# Nanobody substitutions against a Bacillales phage protein

The target is a phage protein from Bacillales, possibly a single domain of it: MRNKKLMEKVNDLGTQNLSTREHSTRVMIQIAIIMKAFGVKRDEINKPARDYEREITLSDDEIRKEFYSELKFLNRAKEKNDIDKIKEFKNGVHYFIDAVRFFNASLADEFETYVN

The starting binder is a nanobody (VHH): QVQLVESVGGLVQPGDSLRLSCAASGPHFERLSMAWFRQVPGKEREFVSHIDIFDDTKYADSVEGRFTISRDSAKRTVYLQMNTLAPEDTAAYYCAARRDLGVGYYKAGLYDSWGQGTLVTVSS

Predicted complex (target, then binder):
């Protein structure tokens, strides 16, 4: 992926209005997986981006491990029958999938099959 | 990683109460379990208390009934209310955090984020 396109996405997420807990949670989930997948460091954020081809640094299986970690929160909430946390963590899983779709639509489609 | 900052501790007398706080900054506070540990020089860090994302709490036997852990998610802060303090409670107190969802709450090695510690001295 072109580094300028990637850093535009990261910086746009970092400047979003965080006036609600749901907005803050969405931004934090999405920025975390995108930065981890491409090895983006905190000192690159909100700085001039060099134009080069940036390679993904996580394998599909490493991304799957991150996805299963998000599912674990939802599954624990279901075990506790905590209606509010079930809703919150289900939204978190969808935020994660939407972020993965930015750089790997096929893997995002796979993850969608786990959520109903 | 989450950054953790403990409140200033103190020097108190036996029987006194003291409340510690731990402010968290960084991502995913709502997905963190939080714990307090304490350490006397020359000894390993000792588990004190734990709170999970469902506000379920655990305590070391030595503090149960006297100490209370709580959380304020709006302030991103965890508290340790310490009542009926005794000289054996004298230690450096550390807050700790992790994403891990379940077991091993009493083992310091399972926590990946730590405060710098705050000293509590209970005089005799």

The site is almost entirely helical. It includes the target's hydrophobic M28, I29, F73 and F89, basic R21, R42, K72, R76, K80 and K85, and acidic E70, E79 and E88. All structures and outcomes here are model predictions, untested by experiment. Numbering is sequential along each chain, without an antibody scheme, and each design is compared with the incumbent, the best so far.

## CDR2 and the loops beside it

Design 1 combines I53->Y and F54->M in CDR2 with L101->T in CDR3. The starting binder has no reliable pose, so the old residues have no assignable contacts. With these substitutions, binding is expected to decrease. The variant is no easier to place, leaving the loss unexplained.

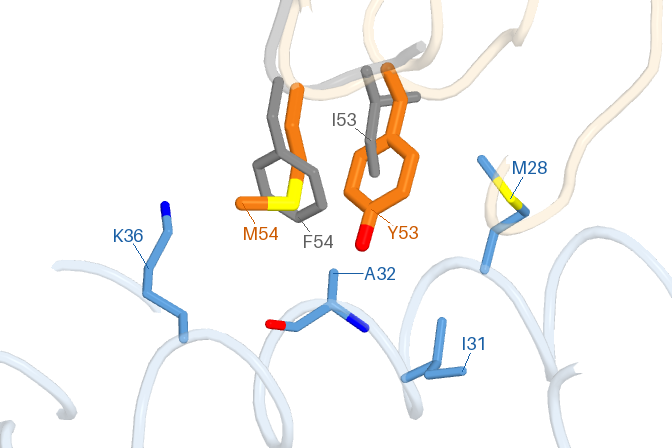
F54->M and I53->Y near target M28, I31, A32 and K36, with the old binder overlaid on the new pose, old side chains gray, new ones orange and target residues blue. Throughout, dashed lines are the polar contacts of just the one model drawn; the description keeps to bonds found in a majority of the models.

Design 2 makes D52->E, I53->V and F54->W, three adjacent CDR2 residues without known partners. It is predicted to be a worse binder than the incumbent. Each substitution keeps its chemical class but changes size, and the pose remains uncertain.

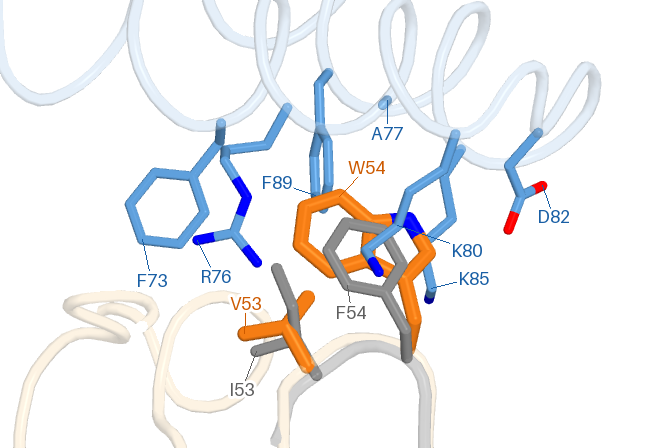
F54->W and I53->V near target F73, R76, K85 and F89.

Design 3 carries H28->I and R31->L in CDR1 and D56->W in CDR2, again with no contacts to go on. Edited this way, the binder is expected to bind less strongly. Trading three polar side chains for hydrophobic ones yields no dependable interface.

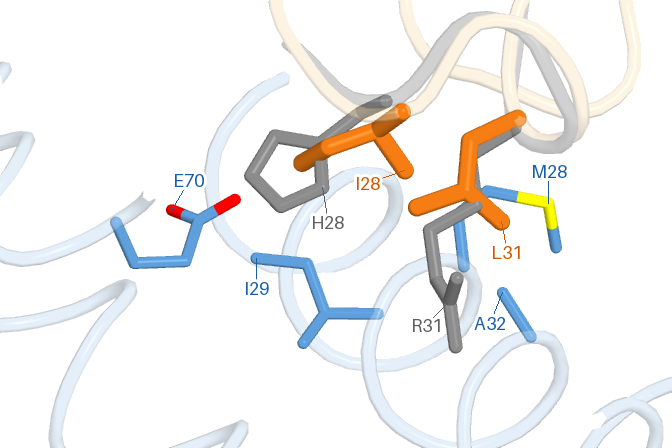
R31->L and H28->I near target M28, I29, A32 and E70, with the old binder overlaid on the new pose.

Design 4 pairs D52->R, a charge reversal, with F54->Y, which adds a hydroxyl. The predicted effect on binding is negative. With neither version securely docked, no contact accounts for it.

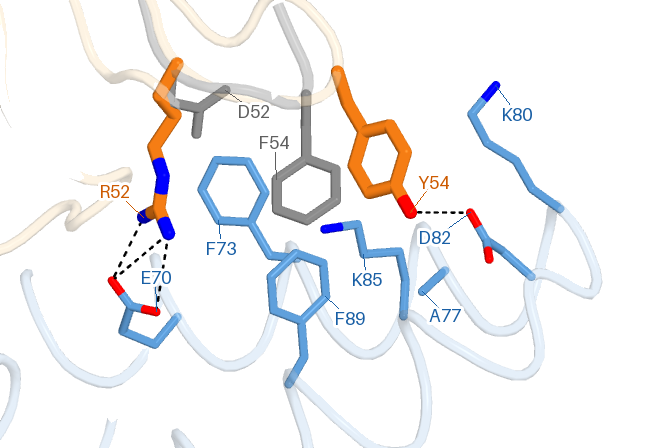
F54->Y and D52->R near target E70, F73, K80 and F89, with the old binder overlaid on the new pose.

## Charged positions across the loops

Design 5 removes two charges with R31->F and D55->G. Taken as a whole, it may well bind less tightly than the incumbent, by prediction. The new ring finds no reliable partner.

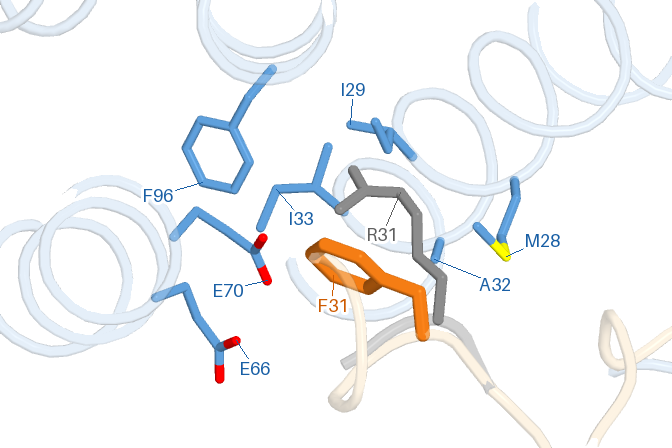
R31->F near target M28, I29, I33 and F96, with the old binder overlaid on the new pose.

Design 6 tries R31->F with G109->E in CDR3. Binding is expected to fall relative to the incumbent. The pose is still unresolved, and neither substitution can be singled out.

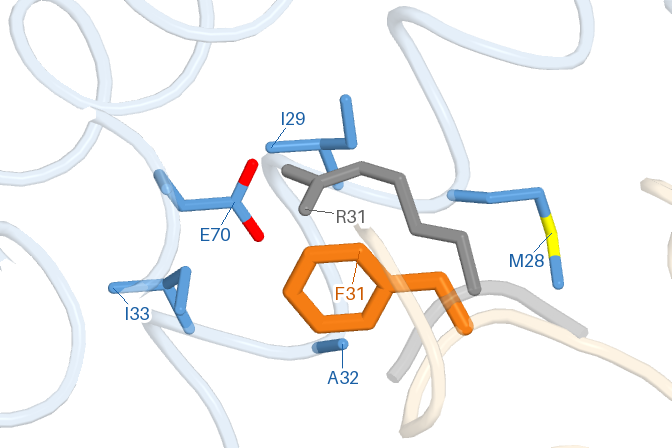
R31->F near target M28, I29, A32 and I33, with the old binder overlaid on the new pose.

Design 7 makes the binder more positive through D52->A and L101->R. It is modelled as the poorer binder. The target's many basic residues might disfavor this shift, but no trustworthy structure shows it.

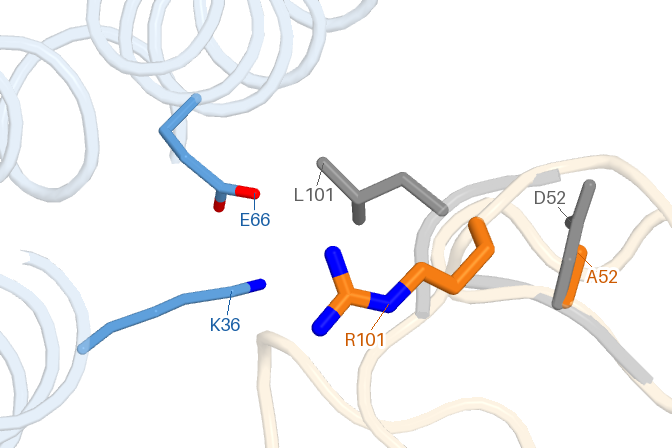
L101->R and D52->A near target K36 and E66, with the old binder overlaid on the new pose.

Design 8 makes only R31->L, at a residue whose partners are still unknown. This substitution is predicted to weaken binding. Being isolated, it suggests that arginine suits the position better than leucine, though no contacts say why.

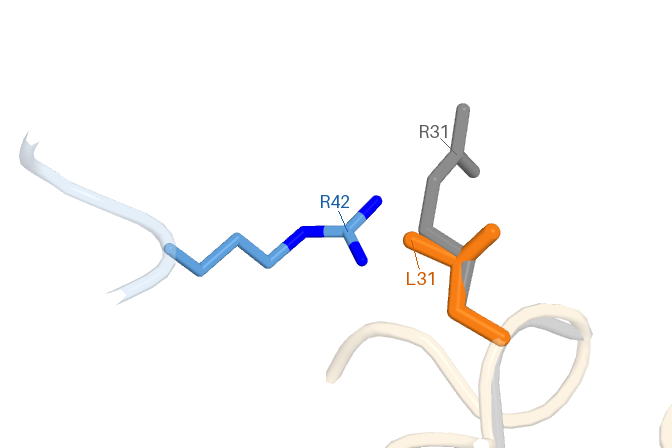
R31->L near target R42, with the old binder overlaid on the new pose.

Design 9 brings together R31->Y, D56->E and L101->F. The computed effect is negative, and the pose stays uncertain. Leucine, phenylalanine and tyrosine at binder position 31 have now all appeared in weaker designs, so the starting sequence remains the incumbent.

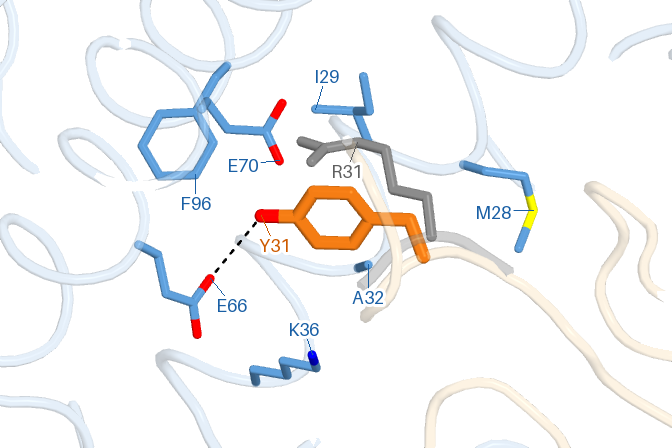
R31->Y near target M28, A32, E66 and E70, with the old binder overlaid on the new pose.

## CDR2 and CDR3

Design 10 combines I53->V with V103->Y, neither old residue having a defined contact. The model suggests it may well bind more tightly, and both substitutions carry forward. A credible pose now appears. Binder V53 rests against target F73 and F89, and its backbone hydrogen-bonds to target K85, while binder Y103 makes no persistent contact.

A compact hydrophobic side chain plausibly fits well against those rings. However, valine was also present in design 2, with different companions, and neither substitution is tested alone.

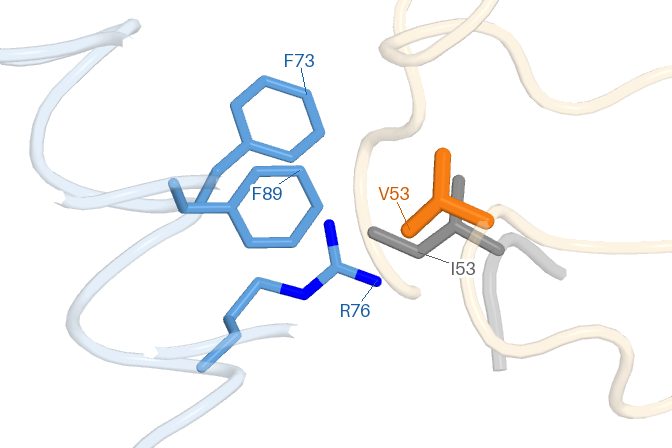
I53->V near target F73, R76 and F89.

Design 11 makes F54->W and D100->L. In the incumbent, binder F54 lies against target R76, A77, K80, K85 and F89, while binder D100 touches target F73 and forms a salt bridge with target R76. Binding is expected to decrease sharply. The variant loses its defined pose. Tryptophan may crowd a space that fits phenylalanine, and leucine cannot form the salt bridge, so either could be responsible.

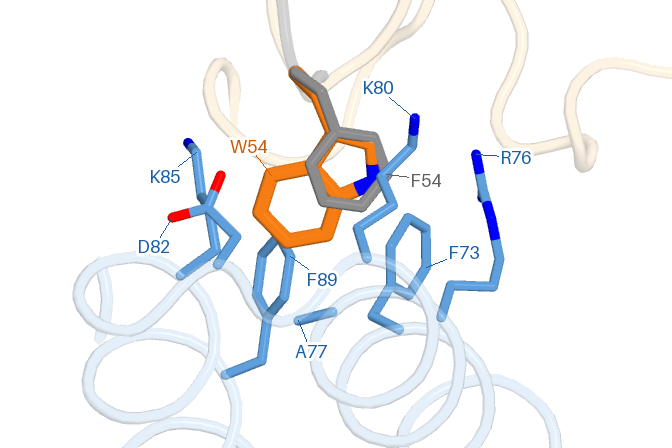
F54->W near target R76, A77, K80, K85 and F89, with the variant overlaid on the earlier pose.

Design 12 pairs F54->Y, in that same space, with R99->K. Binder R99 hydrogen-bonds to target S69, forms a salt bridge with target E70 and leans on target F73. This design is predicted to be a much worse binder. Its pose is no longer reliable, conservative as both substitutions look. The hydroxyl may lack room or a partner, and lysine lacks the flat guanidinium group that lets arginine reach an acid while lying against a ring.

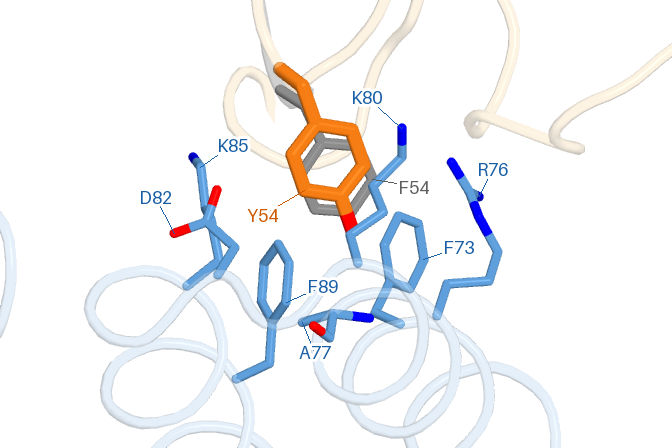
F54->Y near target R76, A77, K80, K85 and F89.

## CDR1 and the surrounding contacts

Design 13 makes only E30->D. Binder E30 lies against target R21 and forms a salt bridge with it. With the shorter acid, the binder is expected to bind more strongly, and this becomes the incumbent. Binder D30 keeps the salt bridge and adds a hydrogen bond to target T25, though it sits near the like charge of target E88. The shorter side chain probably positions its carboxylate well enough to outweigh that repulsion.

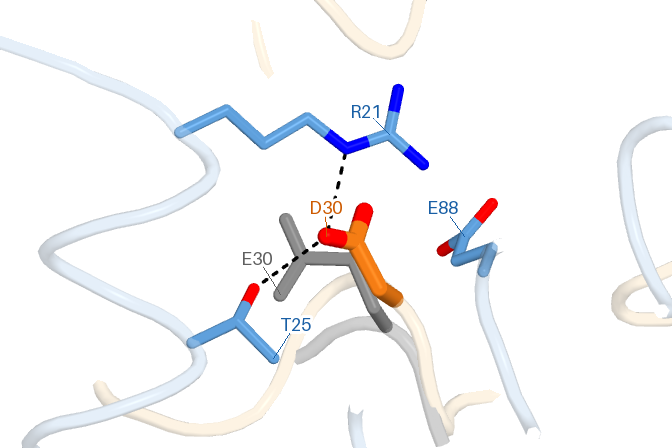
E30->D near target R21, T25 and E88.

Design 14 combines P27->G and L101->P. Binder P27 rests on target M28, whereas binder L101 only grazes target R76. The predicted effect is strongly positive, and both substitutions are kept. Binder G27 makes little contact with target M28, but its neighbor H28 now settles against target T25, to which binder D30 loses its hydrogen bond. Binder P101 gains a backbone hydrogen bond to target K72.

Glycine may let CDR1 relax onto the helix while proline stiffens CDR3 in a useful shape. Their shares of the gain cannot be separated.

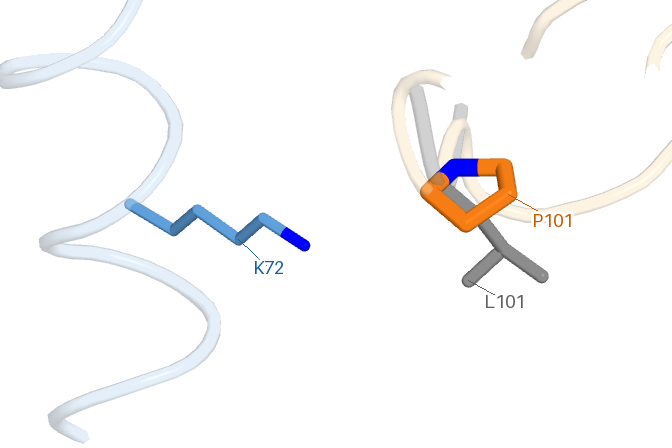
L101->P near target K72.

Design 15 makes R31->K and F54->Y. Binder R31 forms salt bridges with target E70 and E88 and lies against target F73 and F89, while binder F54 retains its earlier contacts. By prediction, this variant may well bind far less tightly. It has no dependable pose. Lysine keeps the charge but probably cannot span both acids and cover the rings as arginine does. Tyrosine at binder position 54 is again suspect, though never isolated.

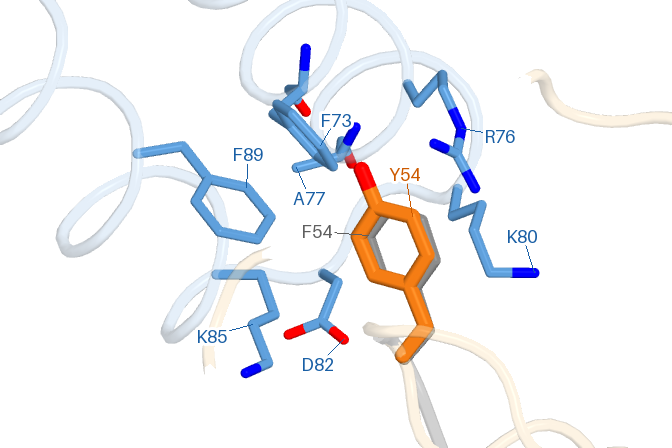
F54->Y near target R76, A77, K80, K85 and F89, with the variant overlaid on the earlier pose.

Design 16 introduces G26->Q, R98->Y and L110->K, at positions with no lasting target contact. Binding is expected to increase, and all three are retained. Binder Q26 hydrogen-bonds to target R42, while binder Y98 and K110 still make no steady contact.

Elsewhere, binder D52 gains a salt bridge with target K80, and binder F54 reaches target D82. Binder D100 trades its salt bridge and backbone hydrogen bond with target R76 for a salt bridge with target K72, and binder R99 loses its hydrogen bond to target S69. The gain could come from the glutamine, from indirect loop adjustments, or from both.

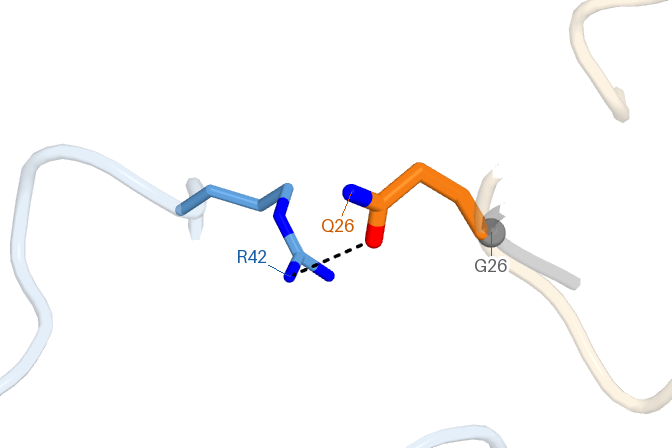
G26->Q near target R42.

## The interface as a whole

Design 16 is the best overall, with a confidently modelled interface and far better predicted binding than the start. It carries G26->Q, P27->G, E30->D, I53->V, R98->Y, L101->P, V103->Y and L110->K.

Its sequence is: QVQLVESVGGLVQPGDSLRLSCAASQGHFDRLSMAWFRQVPGKEREFVSHIDVFDDTKYADSVEGRFTISRDSAKRTVYLQMNTLAPEDTAAYYCAAYRDPGYGYYKAGKYDSWGQGTLVTVSS

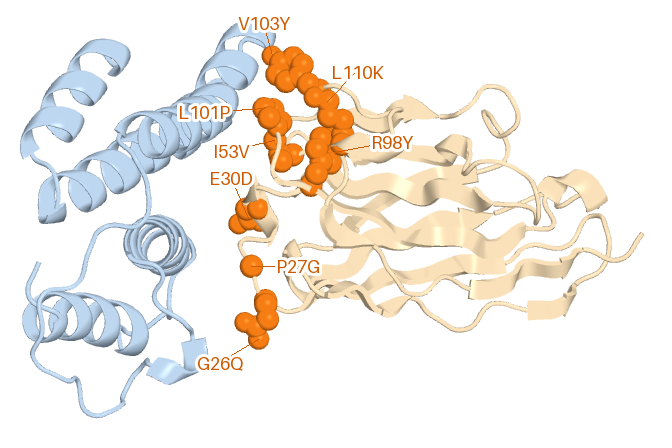
The final complex, with the target pale blue, the binder pale orange and side chains that differ from the start as orange spheres.

The predictions favor a closely fitted center on target F73 and F89, with a small hydrophobic residue at binder position 53 and phenylalanine at 54. Arginines at binder positions 31 and 99 cover the aromatic surface while pairing with target E70 and, for position 31, target E88.

Around this center, the models favor acids facing the target's bases: binder D30 with target R21, binder D52 and D56 with target K80, and binder D100 with target K72. Binder Q26 offers target R42 a hydrogen bond, and binder H28, next to the flexible G27, rests on target T25, M28 and I29. In CDR3, binder P101 and Y103 end up against target K72 and R76, with the tyrosine also hydrogen-bonding to target E79.

The predictions argue against replacing binder F54, substituting lysine for either central arginine, putting a hydrophobic residue at binder position 31, or removing the acids. Most of these warnings come from combined substitutions, so they are less certain for any single position.